# Designing a minibinder for the ribonuclease P protein component

The target is the ribonuclease P protein component from the Terrabacteria group.

Target sequence: MRRVVKREHRILKNEQFQNIIKNGKLTKTPLCYGYFAPNELETLRVGVAVSKKIGNAVTRNKIKRQIKAIVRPYIKTHTGDFIIVAKKEINNSSFGDLVDAIAKIFDSNGD

Starting binder: SELEEAERKFEELNKLFNEVEDLFYKVFDKVEDEEEAEEIEAMFNELANDMIIPGAAMYDPDADPLQLLKDFGQMLDEVRAQREELLALLKKYQ

The two are predicted to dock like this:
Amino acid sequence: MRRVVKREHRILKNEQFQNIIKNGKLTKTPLCYGYFAPNELETLRVGVAVSKKIGNAVTRNKIKRQIKAIVRPYIKTHTGDFIIVAKKEINNSSFGDLVDAIAKIFDSNGD
Amino acid sequence: SELEEAERKFEELNKLFNEVEDLFYKVFDKVEDEEEAEEIEAMFNELANDMIIPGAAMYDPDADPLQLLKDFGQMLDEVRAQREELLALLKKYQ
């Protein structure tokens, strides 16, 4: 009889992501879209997506790391479920422009 | 209409991915080889994050329905490929 090795599961499942996208509040910025819904946990959960059309795996992973780093301080001040979707324009932007775009998403939601 | 066809294809994609998500966790919880578990987890996490893109595109008022159909078809192929890999692993660990 094989042992089942217990692993960590993802916090949010696809159904939850799709519900936030369909029914949540959309904030448009020059560099990304932000989708927001309140959650019952009073914690901050953030999903980040970067389309394959934006760049190769190295580029996409760099963008994801940048966004996650910018989002991290909001854990202390915000709650809810956020999904951040990169736009193609992010390739021609500065880090400061990305900080400003993400701040716009969080300034109107979750505090 | 092409938009209605895109909506049906998105529903198909979403349903299939949800089935693959359930299958992934069955396999993931059974795999004993840590390197193999890490590999399938990385593959699944990438695909799961990628599912956000067709969802966002489906509700973008500027989206082109013909481009949606093409993109959703490509995504369906990716989800089907992962399904087959997971089924093979499930048989291995029965």
């Amino acid at each position: 009889m094989r042992r089942v090795v217990k692993r960590e599961h993802r916090i949010l499942k696809n159904e939850q992501f799709q519900n936030i996208i369909k029914n949540g509040k959309l904030t448009k910025t020059p560099l990304c879209y932000g989708y927001f819904a309140p959650n019952e946990l009073e914690t901050l959960r953030v999903g980040v997506a970067v389309s394959k059309k934006i760049g190769n795996a190295v580029t996409r992973n760099k963008i994801k790391r940048q966004i996650k780093a910018i989002v991290r301080p909001y854990i202390k001040t915000h709650t809810g479920d956020f999904i951040i979707v990169a736009k193609k324009e992010i390739n021609n932007s500065s880090f400061g422009d990305l900080v400003d775009a993400i701040a716009k998403i969080f300034d109107s939601n979750g505090d | 209409s092409e938009l209605e066809e895109a909506e049906r294809k998105f529903e198909e994609l979403n349903k299939l991915f949800n089935e693959v998500e359930d299958l992934f966790y069955k396999v993931f919880d059974k795999v004993e080889d840590e390197e193999e578990a890490e590999e399938i987890e990385a593959m699944f996490n990438e695909l799961a994050n990628d599912m956000i893109i067709p969802g966002a595109a489906m509700y973008d008022p500027d989206a082109d329905p013909l481009q949606l159909l093409k993109d959703f078809g490509q995504m369906l192929d990716e989800v089907r490929a992962q399904r087959e890999e997971l089924l093979a692993l499930l048989k291995k660990y029965q």

All structures and binding outcomes here are computed predictions, not laboratory measurements.

## Mutant 1

Q: Binder K26, in helix 1, has no stable contact with the target. What does K26->E do?

A: Predicted binding stays about the same. The glutamate finds no partner either, which probably explains why reversing the charge matters little. The starting design remains the running best.

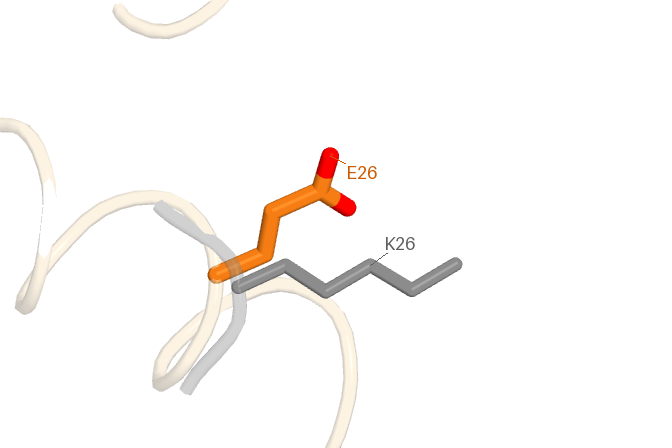
K26->E, with no target residue near enough to draw; close-ups show old side chains in gray, new ones in orange and target residues in blue. Each close-up shows one of several predicted models, with close polar atoms joined by dashes; the text goes by what most predictions agree on, which may be fewer bonds.

## Mutant 2

Q: Binder D71, in helix 3, forms a salt bridge with target K53. How does D71->A fare?

A: It is predicted to weaken binding. Alanine makes no lasting contact, and the lost charge pair is the likely cost.

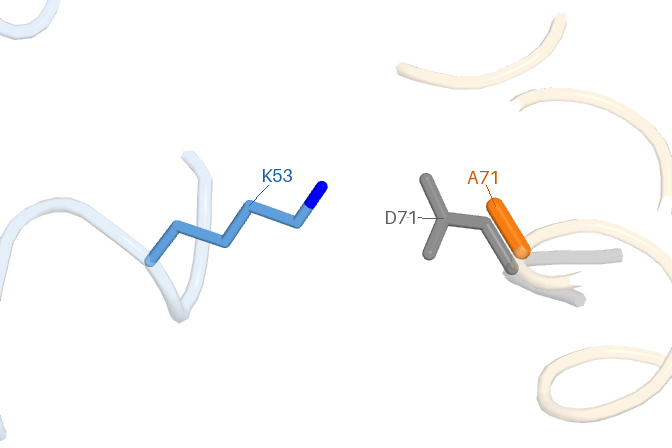
D71->A with target K53.

## Mutant 3

Q: Binder F28 in helix 1 rests against target R7, and A56 in helix 2 against target Y35. What follows from F28->Y with A56->Q?

A: Predicted binding weakens. Y28 lies against target R3, with a backbone hydrogen bond. Q56 hydrogen-bonds to target Y35 and touches V85, while binder M51 leaves target N14. Glutamine may be too bulky here, but the two effects cannot be separated.

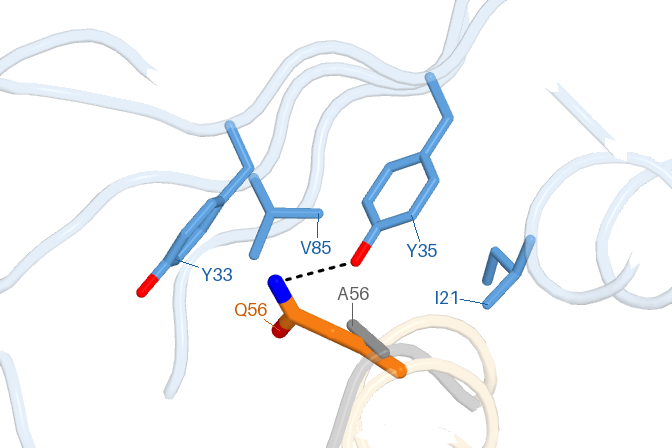
A56->Q with target I21, Y33, Y35 and V85.

## Mutant 4

Q: Binder E32, in a loop, grazes target R3 and R7. Binder I52, in helix 2, nestles among target F17, I21, A49 and I83. What about E32->V with I52->T?

A: The pair is predicted to weaken binding, although binder E46 gains a salt bridge to target K52. V32 only brushes target R7, and T52 keeps just target F17. A smaller, polar residue plausibly fills this hydrophobic patch poorly, though V32 may contribute.

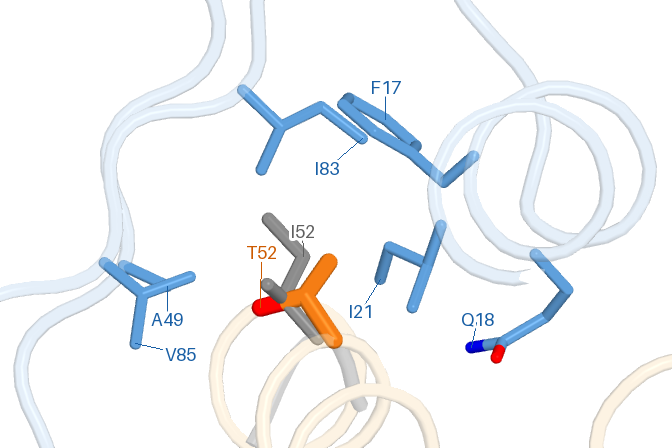
I52->T with target F17, Q18, I21, A49, I83 and V85.

## Mutant 5

Q: Binder F28 leans on target R7, which E34 in helix 2 just reaches. What happens with F28->Y and E34->S?

A: The prediction hardly moves. Y28 settles against target V5, and S34 skims target R3. Tyrosine seems tolerated, which casts suspicion on A56->Q in mutant 3 without proving it responsible.

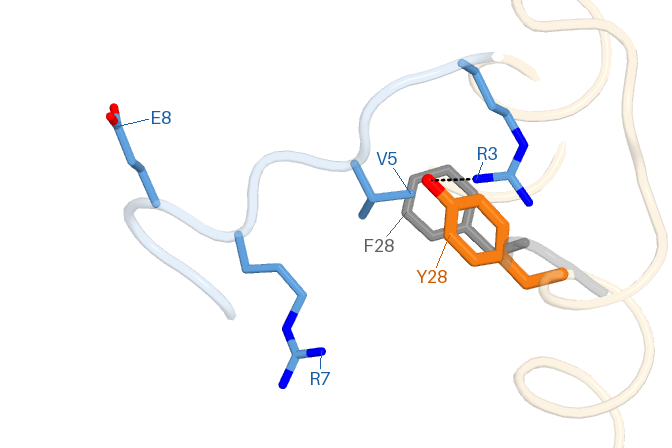
F28->Y with target R3, V5, R7 and E8.

## Mutant 6

Q: Binder M51, in helix 2, lies against target N14 and makes a backbone hydrogen bond with target Q18. What does M51->A change?

A: Weaker binding is predicted. The hydrogen bond survives and binder Y25 gains target K13, but the N14 contact goes. Binder I52 also loses target I21 and I83, and A56 loses target Y35, so methionine may help seat its neighbours.

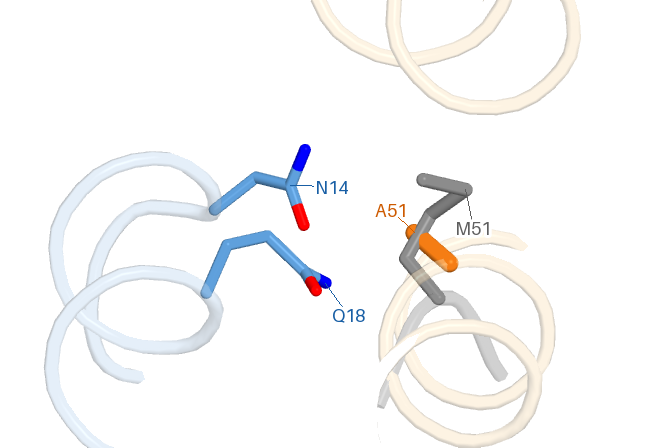
M51->A with target N14 and Q18.

## Mutant 7

Q: Binder N18, in helix 1, hydrogen-bonds to target N14. How does N18->Q compare?

A: It is predicted to weaken binding sharply. Q18 holds no stable contact. Binder E21 loses its hydrogen bond to the target N14 backbone and A56 leaves target Y35, though F28 gains target R3. The extra methylene probably puts the amide out of position.

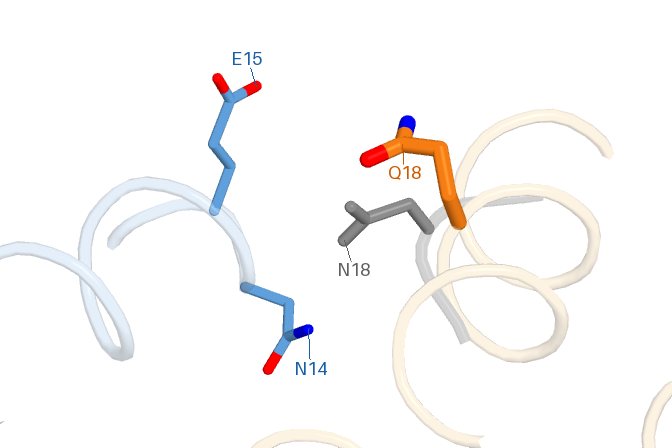
N18->Q with target N14 and E15.

## Mutant 8

Q: In binder helix 2, E46 forms a salt bridge with target R60, and A56 touches target Y35. What comes of E46->D with A56->E?

A: Predicted binding weakens greatly, and the binder cannot be placed reliably, so its new contacts are unknown. Aspartate might fall short of R60, or glutamate might bring unwelcome bulk and charge beside Y35.

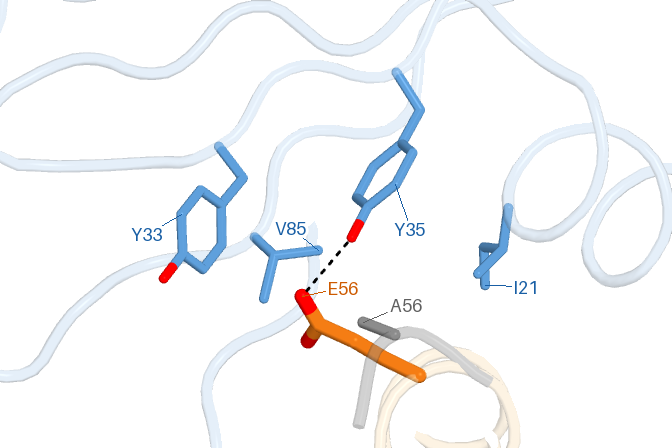
A56->E with target I21, Y33, Y35 and V85.

## Mutant 9

Q: In binder helix 1, F17 covers target N14, while E21 lies along target K13 and hydrogen-bonds to the N14 backbone. What do F17->Q and E21->M do?

A: Together they are predicted to weaken binding. The binder shifts, leaving Q17 only faintly touching target N14 and M21 grazing target L12. New contacts with target V4, A49 and K64 apparently cannot replace the hold around N14 and the lost Y35 contact.

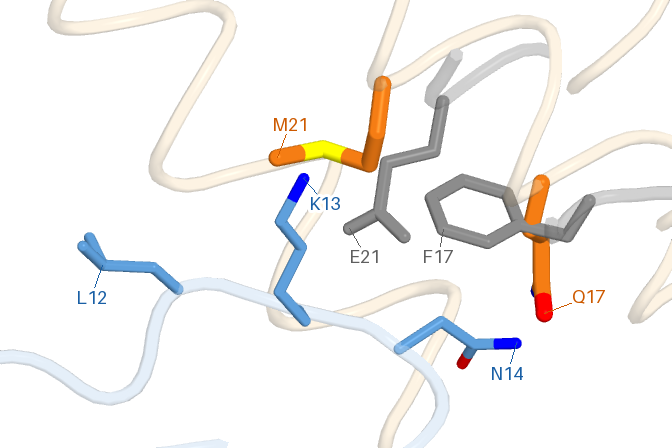
F17->Q and E21->M with target L12, K13 and N14.

## Mutant 10

Q: Binder loop residue E32 makes glancing contact with target R3 and R7. What is the effect of E32->G?

A: Predicted binding is essentially unchanged. G32 still skims target R3, and binder N45 gains packing against target R10. This glutamate appears dispensable, which points toward I52->T as the problem in mutant 4.

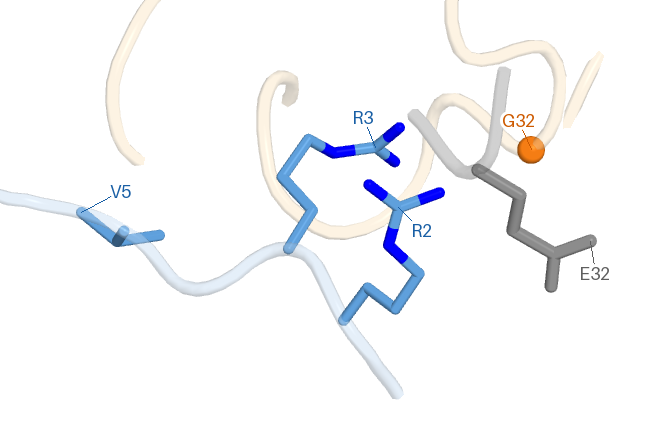
E32->G with target R2, R3 and V5.

## Mutant 11

Q: Binder N49, in helix 2, hydrogen-bonds to target R10. Where does N49->V lead?

A: It is predicted to weaken binding. Valine meets target I11 and A49, and binder F24 gains target H9. Its side chain cannot hydrogen-bond, however, and the added packing seemingly fails to compensate.

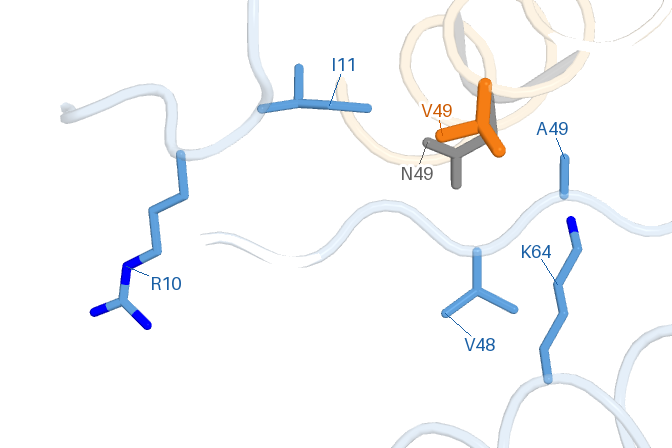
N49->V with target R10, I11, V48, A49 and K64.

## Mutant 12

Q: Neither binder P54 in helix 2 nor L90 in helix 4 has a stable target contact. What do P54->I and L90->I bring?

A: They are predicted to strengthen binding greatly, and this mutant becomes the running best. Neither isoleucine engages the target. Instead, binder N49 now touches target A49 and hydrogen-bonds to K64 and the V50 backbone. Meanwhile binder I52 loses target I21 and I83, and the D71 bridge to target K53 disappears. Removing proline may let helix 2 settle differently, but neither substitution is tested alone.

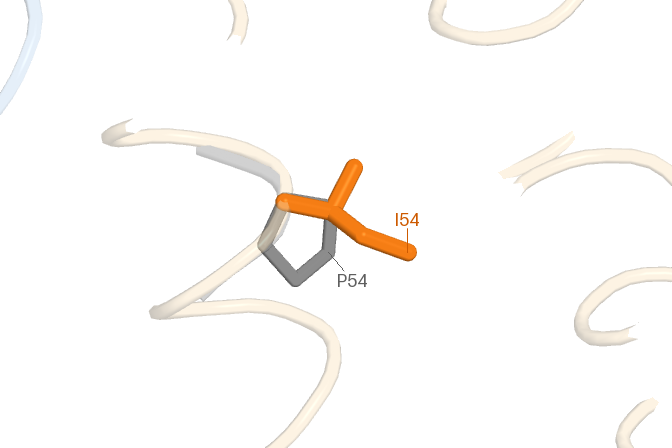
P54->I, with no target residue near enough to draw.

## Mutant 13

Q: In the running best, binder I53 in helix 2 lies across target A49, V50 and S51. How does I53->V fare?

A: Predicted binding holds about level, so I53 stays. Valine keeps target A49 and S51, suggesting that a smaller branched side chain suffices. Binder D71 regains target K53, while D29 loses its hydrogen bond to target H9.

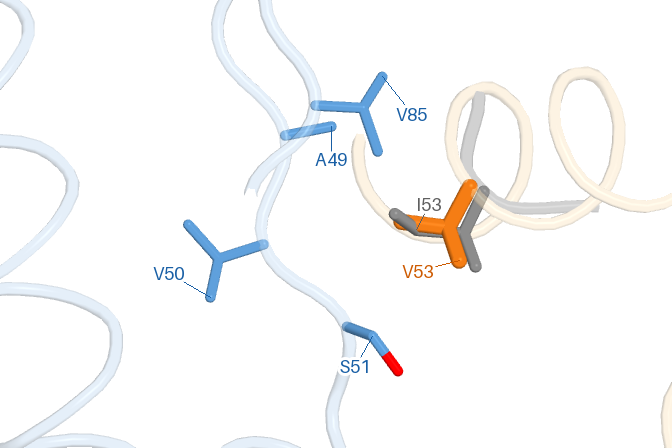
I53->V with target A49, V50, S51 and V85.

## Mutant 14

Q: Binder I52 now contacts target F17 and A49, and E78 in helix 4 just reaches target K52. What about I52->W with E78->Y?

A: The combination is predicted to weaken binding. W52 adds target V48, and Y78 remains marginal. The binder shifts, with Y25 losing target H9 and R10, and F28 trading its backbone hydrogen bond to target R7 for contact with R3. Tryptophan may be too large, though Y78 could share the blame.

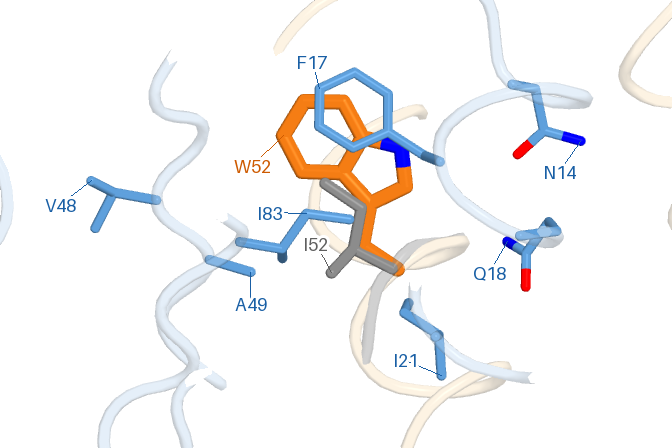
I52->W with target N14, F17, Q18, I21, V48, A49 and I83.

## Mutant 15

Q: Binder M75, in a loop, makes no lasting target contact. What does M75->D do?

A: It is predicted to strengthen binding and joins I54 and I90 in the running best. D75 has no stable partner, but the binder moves. Its F10 meets target Q18, and its D22 and E46 form salt bridges with target K13 and K52, respectively. Contacts with target R7 and H9 are lost. Added negative charge may suit this basic target, although no direct contact explains the shift.

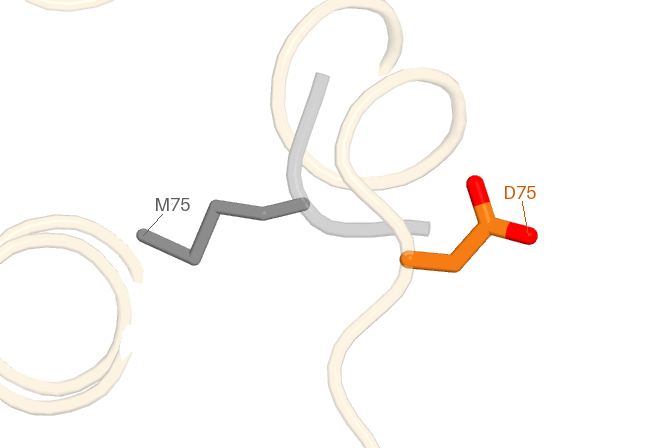
M75->D, with the old binder laid onto the new pose and no target residue near enough to draw.

## Mutant 16

Q: Binder G55, in helix 2, lightly touches target Q18 and I21. What happens with G55->P?

A: Predicted binding weakens. Binder P55 and I52 both press against target I21, but the new bridges to target K13 and K52 vanish, as does binder M51's contact with target N14. Proline's rigid ring may distort the helix.

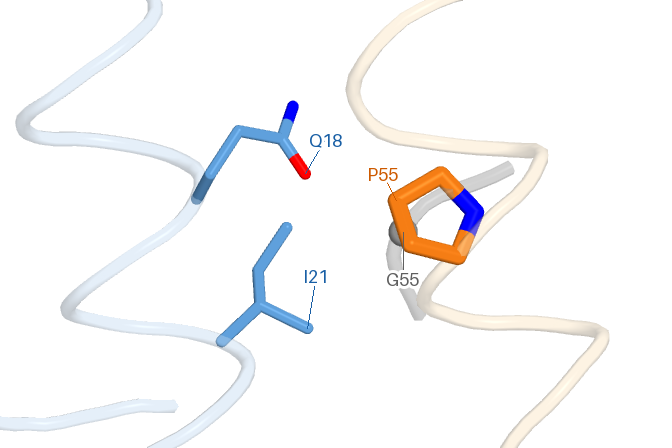
G55->P with target Q18 and I21.

## Mutant 17

Q: Binder N14 in helix 1 hydrogen-bonds to target N14, and binder N45 in helix 2 grazes target K64. What follows from N14->K with N45->G?

A: A large weakening is predicted. K14 only brushes target N14 and Q18, and G45 has no stable contact. Binder E46 loses its bridge to target K52, and I53 trades target V85 for S51. The lost hydrogen bond, added positive charge and a glycine-loosened helix could each contribute.

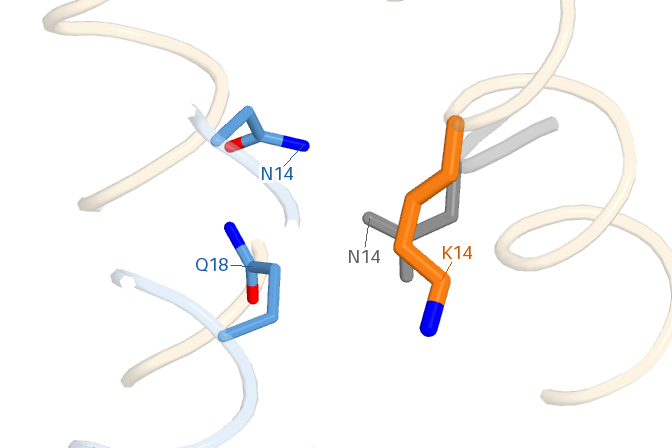
N14->K with target N14 and Q18.

## The resulting design

The best design overall is mutant 15, carrying P54->I, M75->D and L90->I. It is predicted to bind far more strongly than the start, with a confidently modelled interface.

Final binder: SELEEAERKFEELNKLFNEVEDLFYKVFDKVEDEEEAEEIEAMFNELANDMIIIGAAMYDPDADPLQLLKDFGQDLDEVRAQREELLALIKKYQ

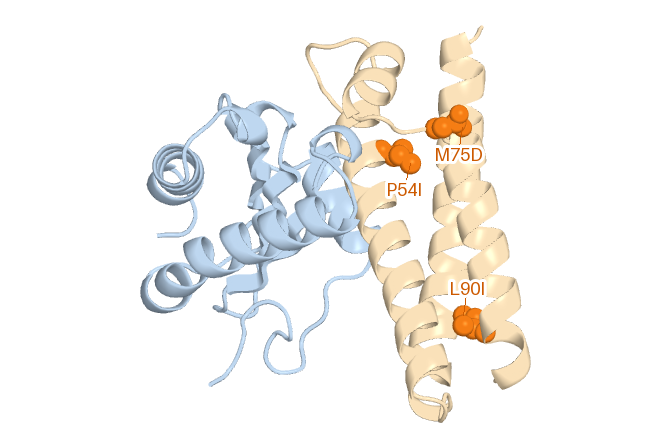
The final complex, with the target pale blue, the binder pale orange and side chains that differ from the start as orange spheres.

## What this target wants

The predictions favor a close fit around target N14: short amides at binder positions 14 and 18, glutamate at 21, and packing from F17 and M51. Of these, only N18 and M51 are tested singly.

In helix 2, they favor a hydrogen-bonding asparagine at 49, medium branched hydrophobic residues at 52 and 53 facing target F17 and A49, and probably a small residue at 56 beside target Y35.

Acidic side chains complement the target's basic ones. In the final model, binder D22 pairs with target K13, E46 with K52 and R60, D50 with K52, and D60 and D62 with K28. The predictions also favor keeping I54, D75 and I90, despite their lack of stable contacts.

They argue against lengthening N18, trimming M51 or D71, valine at 49 and proline at 55. Less certainly, they disfavor polar or oversized residues at 52 and larger ones at 56.